# Nanobody designs against a DUF1617 family protein

Target, a DUF1617 family protein from Bacillaceae: MFKIKNVYLKEAAELLFNLTLKGKQSRHRTKLVNIMSDRLKEVEEQRVKLAKEYSYVDEKGNPKEENGRFQIEDHVGFQNEVEELFNEHLVVEGEDNRIMLQTVADALLKTDEEFSGQEAQVYDYLCQQFEDAK

Starting nanobody, numbered sequentially along the chain: QVQLQESGGGLVQPGGSLRLSCAASGRSLYFERVSWFRQAPGKEREFVATAIFVIGRTFYADSVQGRFTVSRDNAKNTVYLQMNSLKPEDTAVYYCAIGDFLSVPNEPDYWGQGTQVTVSS

Here is the predicted structure of the unmutated complex.
């Protein structure tokens, strides 16, 4: 099974999205990016819920906002909860996904694209997660 | 390395429409928190709209809800702010900005230079 930490989803999805692919490789890459994007939406929803929970409250008891941002009261508590959320994994498994994962892993390994800095670290992480899924 | 350039501002009559563009280099706007802010003379900068296209999320300030729409061009690295039913109160310099939507706090990292919108008879 393929596993990826929530904290890497955005950069991993972006790296995969930007691969120049065609045909089956492109369709399967897009399917995996969509799975990652659906999880990103869930992660963002949970982060917003945490922000509301750890915010000051206004006179009506609602989480306090200023300029579209929640005013966090307990920064340490919020950071601890967000860190826990970010260390959780998306798991992609099952027969319906097996061929997609093989196709994407092969395309990623064989790409001519060059990665540096943070992108190179994300590339290495993705390659390791595909390898561990074998 | 990241550059943002707004365009499409101008003079328009009340009730008119404008479409602002935000073009980026060095970063994919599809994967960023893309926000629009505005600042009228002598006032603090205020939030207008935000979008996180990769997860399909948009948010609008109450003052523009139903009148403004954020969208993107799939073939270009460009985000649009469609502004309809414009009012004199919408007169401001409009800025696009981007930041990582997973960072804490969610402050924009990069700002454009701004484009002037004037709504006047």
């Amino acid at each position: 099974m393929f596993k990826i930490k929530n904290v890497y989803l955005k950069e991993a999805a972006e790296l995969l999205f930007n691969l120049t692919l065609k045909g089956k490789q492109s369709r399967h890459r897009t399917k995996l990016v969509n799975i990652m994007s659906d999880r990103l939406k869930e992660v963002e929803e949970q982060r917003v819920k945490l922000a509301k929970e750890y915010s000051y409250v206004d006179e009506k008891g609602n989480p306090k906002e200023e300029n579209g941002r929640f005013q966090i009261e307990d920064h340490v508590g919020f950071q601890n909860e967000v860190e826990e959320l970010f260390n959780e994994h998306l798991v992609v498994e099952g027969e319906d996904n097996r061929i997609m994962l093989q196709t994407v892993a092969d395309a990623l390994l064989k790409t001519d694209e060059e990665f540096s800095g943070q992108e190179a670290q994300v590339y290495d992480y993705l390659c390791q997660q595909f390898e561990d899924a074998k | 390395q990241v550059q943002l350039q707004e365009s499409g501002g101008g003079l328009v009559q009340p009730g008119g429409s404008l479409r602002l563009s935000c073009a980026a280099s060095g970063r994919s706007l599809y994967f960023e928190r893309v926000s629009w802010f505005r600042q009228a003379p002598g006032k603090e900068r205020e939030f207008v709209a935000t979008a996180i296209f990769v997860i399909g999320r948009t948010f609008y300030a109450d003052s523009v809800q139903g009148r403004f729409t954020v969208s993107r061009d799939n073939a270009k690295n460009t985000v649009y702010l469609q502004m309809n039913s414009l009012k004199p109160e919408d007169t401001a310099v409009y800025y696009c900005a981007i930041g990582d939507f997973l960072s804490v706090p969610n402050e924009p990292d990069y700002w454009g230079q701004g484009t002037q919108v004037t709504v006047s008879s």

All structures, and all gains, losses and ties in binding, were computed rather than measured.

## CDR3 and the target's helices

In the Leu102Phe variant, predicted binding was stronger than in the starting nanobody. In CDR3, the leucine had rested against the target's Phe86, whereas the phenylalanine also reached Val7, Leu40 and Val43. The larger ring probably filled this hydrophobic patch better. This design became the current lead.

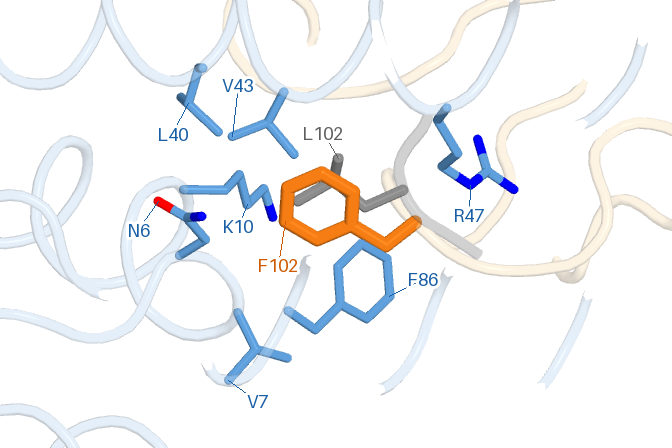
Leu102Phe near target Val7, Leu40, Val43 and Phe86, with the old side chain gray, the new one orange and target residues blue. Here and below, any dashes link polar atoms that lie close in one sampled model; only those that persist from model to model count as bonds in the text.

Our model estimated that Phe31Tyr, Phe102Leu and Ser103Trp together greatly diminished binding relative to the current lead. Tyr31, in CDR1, added a hydrogen bond to target Ser37, but Leu102 gave up target Val7 and Val43. Trp103 lay against target Phe86 without the serine's backbone hydrogen bond to Arg47. The blame could not be divided among the mutations.

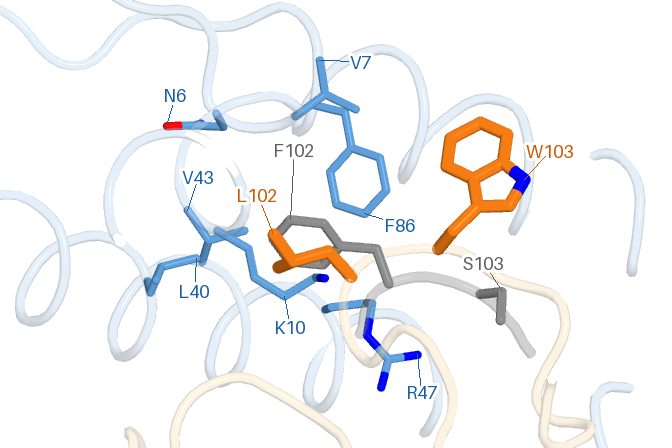
Phe102Leu and Ser103Trp near target Leu40, Val43, Arg47 and Phe86.

## CDR1, CDR2 and neighboring CDR3 positions

Introducing Arg57Gly and Ser103Gly was predicted to raise binding. In CDR2, Arg57 had touched target Val48 and formed a salt bridge with Glu44, while the glycine made no lasting contact. Gly103 only grazed target Arg47, which the serine had hydrogen-bonded. These losses did not explain the gain, but both mutations were carried into the current lead.

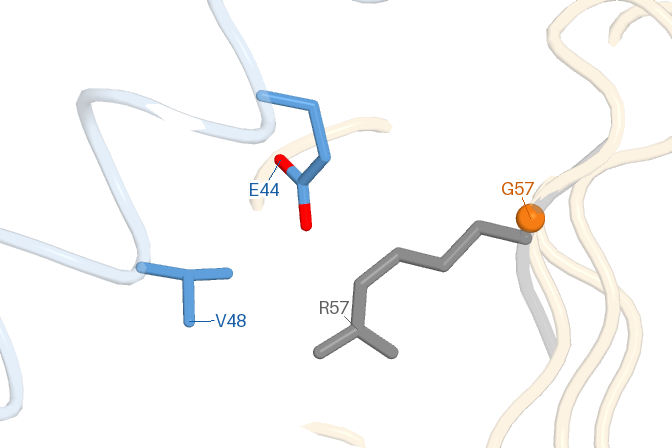
Arg57Gly beside target Glu44 and Val48.

What Phe31Tyr with Arg33Ala produced was far weaker predicted binding. In the current lead, Phe31 lay against target Ala13, Glu14 and Phe17, and Arg33 formed a salt bridge with Glu44, despite sitting near the like-charged Arg47. Alanine could not supply that bridge, but the mutant could not be placed reliably on the target, so its contacts were unknown.

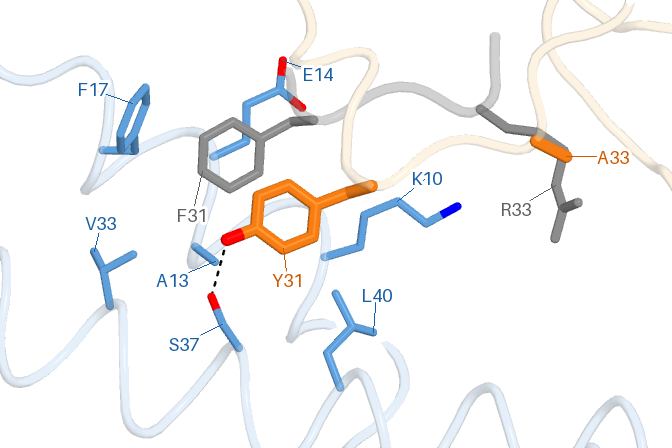
Phe31Tyr and Arg33Ala, with target Ala13, Glu14 and Phe17 among the residues drawn.

The Ile55Thr, Gly103Arg and Val104His mutant looked like a step backward in the predictions. In CDR2, Ile55 had packed against target Leu40, Lys41 and Glu44, and the smaller, more polar threonine lost Glu44. Arg103 found no steady partner. His104 gained a hydrogen bond to the backbone of target Gly68, apparently too little to compensate.

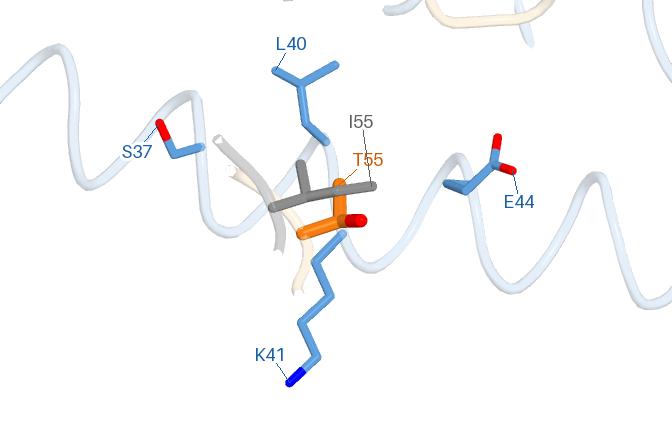
Ile55Thr beside target Leu40, Lys41 and Glu44.

## Around the target's Asn67–Arg69 loop and Lys10

With Tyr30Leu, Asn106Gly and Glu107Asp, modelled binding was stronger than in the current lead. Leu30 kept the tyrosine's contact with target Phe17. In CDR3, Asn106 and Glu107 had only brushed target Arg69. Now the Gly106 backbone hydrogen-bonded to target Gly68 and Arg69, and Asp107 formed a salt bridge with Arg69.

The binder's Gly103 also gained a backbone hydrogen bond to target Arg47. A flexible glycine and a shorter acid may have let CDR3 settle closer, though no mutation was tested alone. All three were carried into the current lead.

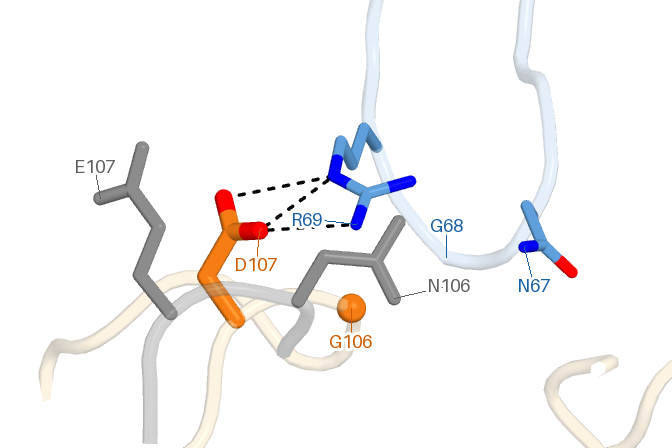
Asn106Gly and Glu107Asp beside target Asn67, Gly68 and Arg69.

The model estimated that Arg33Gln with Phe101Tyr sharply diminished binding, and it gave no dependable pose. Neutral glutamine could not reproduce Arg33's salt bridge with target Glu44. Tyrosine added a hydroxyl to the CDR3 ring that had packed against target Lys10 and Leu40. Either change could have been responsible.

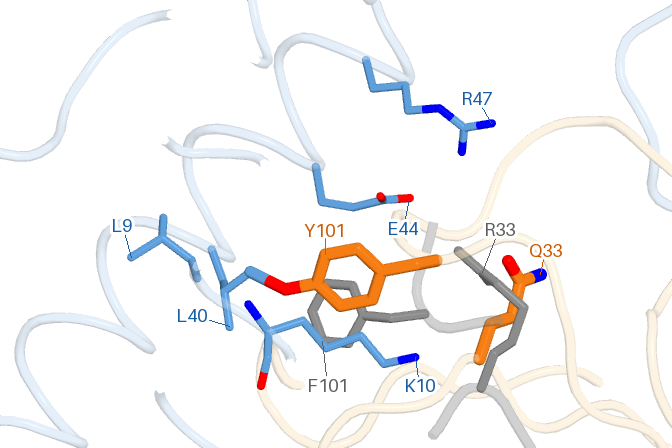
Phe101Tyr and Arg33Gln near target Lys10, Leu40, Glu44 and Arg47.

Introducing Leu30Tyr and Ile55Gln was expected to lower binding greatly. Tyr30 still touched target Phe17, but Gln55 merely skimmed Lys41, giving up the isoleucine's packing on Leu40 and Glu44. The nanobody shifted, and its framework residues Arg45 and Phe47 lost their backbone hydrogen bonds to target Asn67. The polar glutamine seemed the likelier cause.

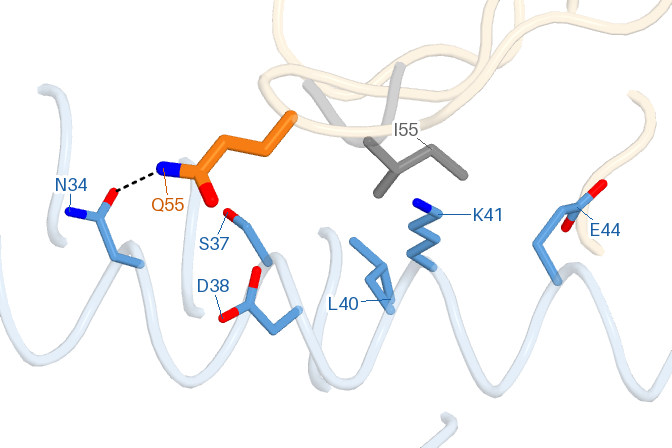
Ile55Gln near target Leu40, Lys41 and Glu44.

## The CDR3 tip and its surroundings

Phe101Met alone produced much weaker predicted binding. Methionine touched target Lys10 and Leu40 just as phenylalanine had, but the binder's neighboring Phe102 lost its backbone hydrogen bond to target Arg47. The rigid ring may have braced CDR3 in a way that a flexible chain could not.

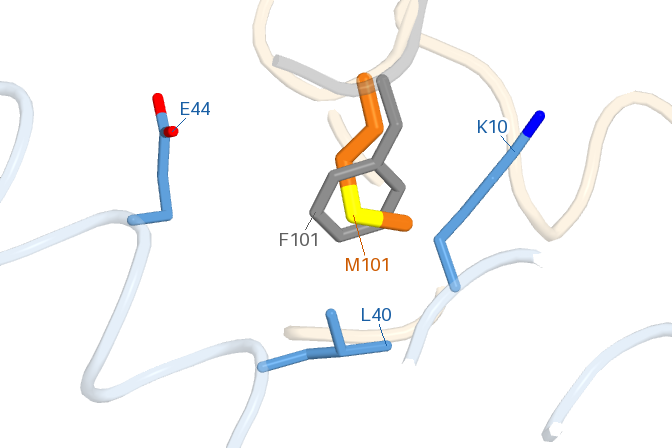
Phe101Met near target Lys10, Leu40 and Glu44.

The Phe101Tyr and Gly103Arg mutant looked like a computed setback. The pose moved, and Tyr101 left target Lys10 and Leu40 to hydrogen-bond with the Asn67 backbone. Arg103 traded the glycine's bond to target Arg47 for a salt bridge with Glu65 and a backbone bond to Gly68. Meanwhile, the binder's Phe102 lost target Leu40 and Val43, suggesting that the new polar contacts did not repay the lost hydrophobic packing.

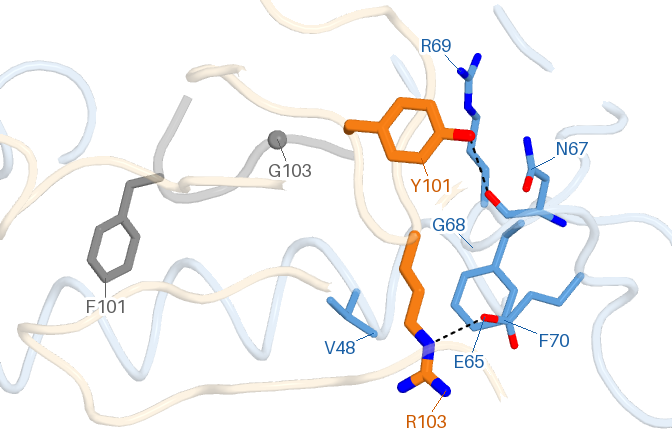
Gly103Arg and Phe101Tyr near target Glu65, Asn67, Gly68 and Arg69, with the old binder laid onto the new pose.

In the Gly106Tyr variant, predicted binding was weaker than in the current lead. Tyr106 kept the backbone hydrogen bond to target Arg69 but lost the one to Gly68, and its ring found no partner. The binder's Phe102 also lost target Glu44 and Arg47. Glycine probably permitted a loop shape that a bulky residue disfavored.

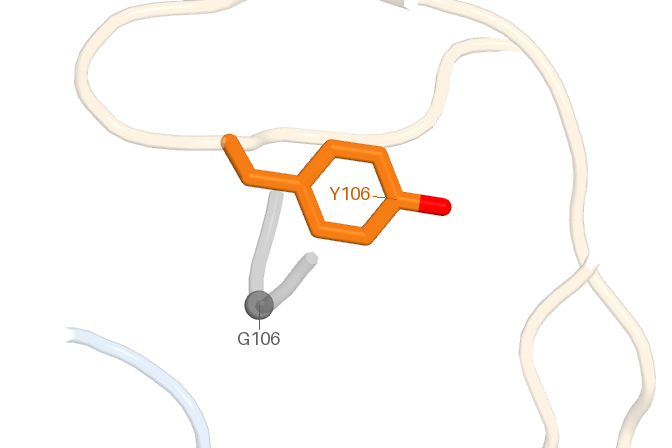
Gly106Tyr, with the old binder laid onto the new pose and no target residue close enough to draw.

## Aromatic and aliphatic positions across the CDRs

By the model's estimate, Phe31Tyr with Phe59Tyr greatly diminished binding, leaving the pose uncertain. Phe31 had packed against target Ala13, Glu14 and Phe17, while Phe59, in CDR2, had scarcely reached Glu65. Every design containing Tyr31 had fared much worse, which hinted that its hydroxyl was poorly tolerated, although it was never tested alone.

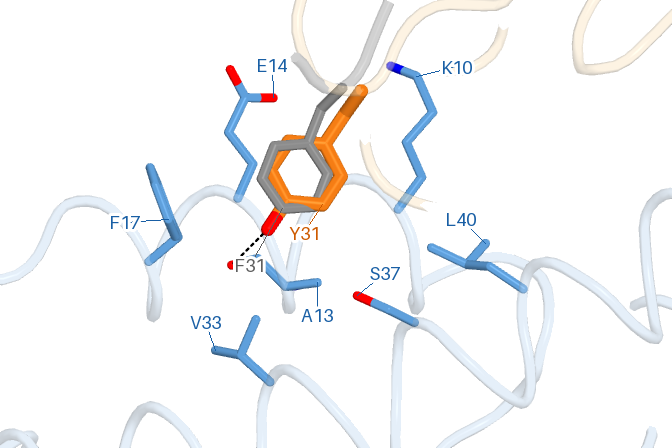
Phe31Tyr near target Ala13, Glu14, Phe17 and Ser37.

Introducing Leu30Gly, Thr58Ala and Gly106Phe was predicted to lower binding steeply. Gly30 lost the leucine's packing against target Phe17, and CDR2 position 58 made no stable contact before or after. Like tyrosine, Phe106 kept the backbone bond to target Arg69 but lost that to Gly68. Losses in both CDR1 and CDR3 may have added up.

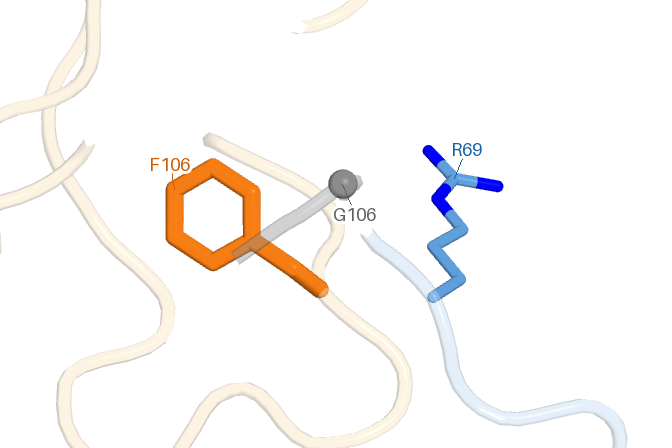
Gly106Phe beside target Arg69, with the old binder laid onto the new pose.

What Phe102Asp produced was far weaker modelled binding. The phenylalanine had contacted target Leu40, Val43, Glu44, Arg47 and Phe86, of which the aspartate retained only Phe86. The binder's Gly106 also lost its hydrogen bonds to the target loop. A small, charged side chain was probably a poor match for this largely hydrophobic patch.

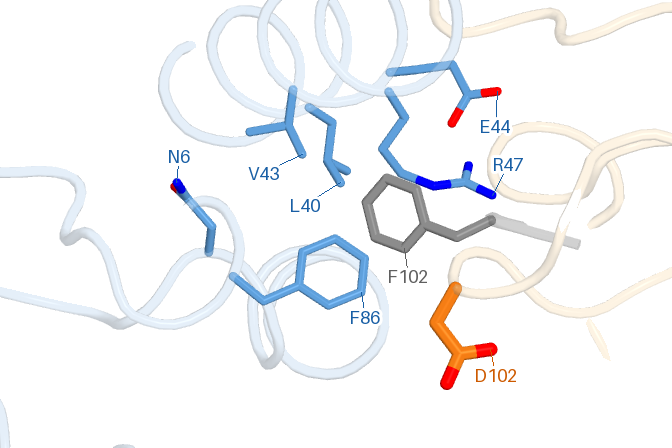
Phe102Asp near target Leu40, Val43, Glu44, Arg47 and Phe86.

The Ile55Leu and Gly106Tyr mutant looked like a large step backward in the calculations. Leu55 kept the isoleucine's contacts with target Leu40, Lys41 and Glu44. Tyr106 again lost the bond to target Gly68, and the binder's Phe102 slipped off target Val43 and Glu44. The drop was larger than for Gly106Tyr alone, suggesting that isoleucine's branching mattered too.

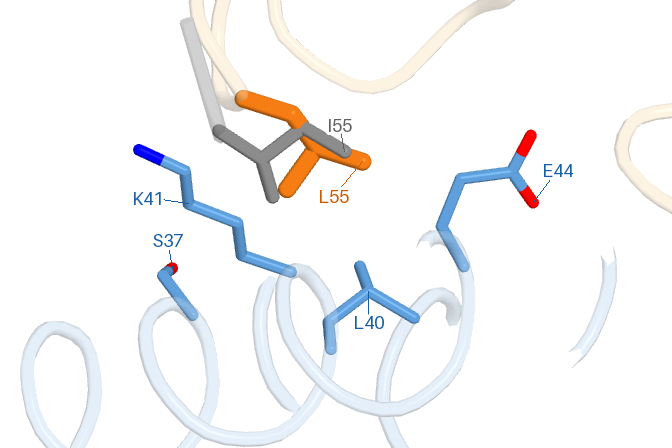
Ile55Leu beside target Leu40, Lys41 and Glu44.

## What the target favors

The best design combined Tyr30Leu, Arg57Gly, Leu102Phe, Ser103Gly, Asn106Gly and Glu107Asp. It had a confidently modelled interface and was predicted to bind far better than the starting nanobody.

Its sequence: QVQLQESGGGLVQPGGSLRLSCAASGRSLLFERVSWFRQAPGKEREFVATAIFVIGGTFYADSVQGRFTVSRDNAKNTVYLQMNSLKPEDTAVYYCAIGDFFGVPGDPDYWGQGTQVTVSS

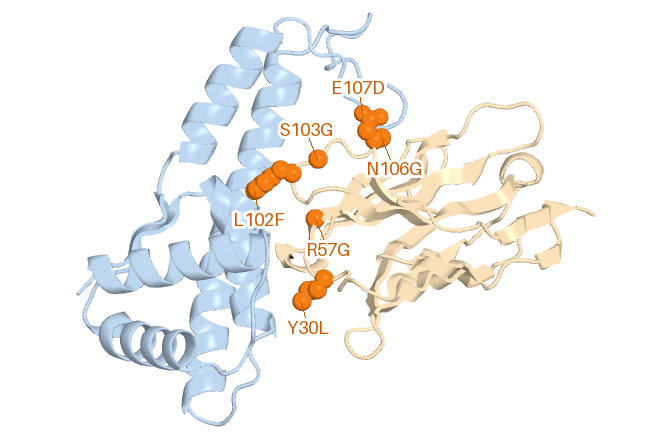
The final complex, with the target pale blue, the binder pale orange and side chains that differ from the start as orange spheres.

The predictions favored hydrophobic packing against the target's helices. The clearest cases were the binder's Phe102, against target Leu40, Val43 and Phe86, and Phe101, against target Lys10 and Leu40. Combined mutations gave less direct support for Phe31 and Leu30 near target Phe17, and for Ile55 near target Leu40.

At the target's loop, the predictions favored glycine at binder position 106, whose backbone bonded to target Gly68 and Arg69. Gly103, Arg33 paired with target Glu44, and Asp107 paired with target Arg69 also belonged to the best interface, though their separate contributions were unresolved.

The predictions disfavored aspartate at binder position 102, methionine at 101 and an aromatic ring at 106. Designs with tyrosine at 31 or 101, bulky residues at 103, or replacements for Arg33 or Ile55 also fared worse, always alongside other mutations.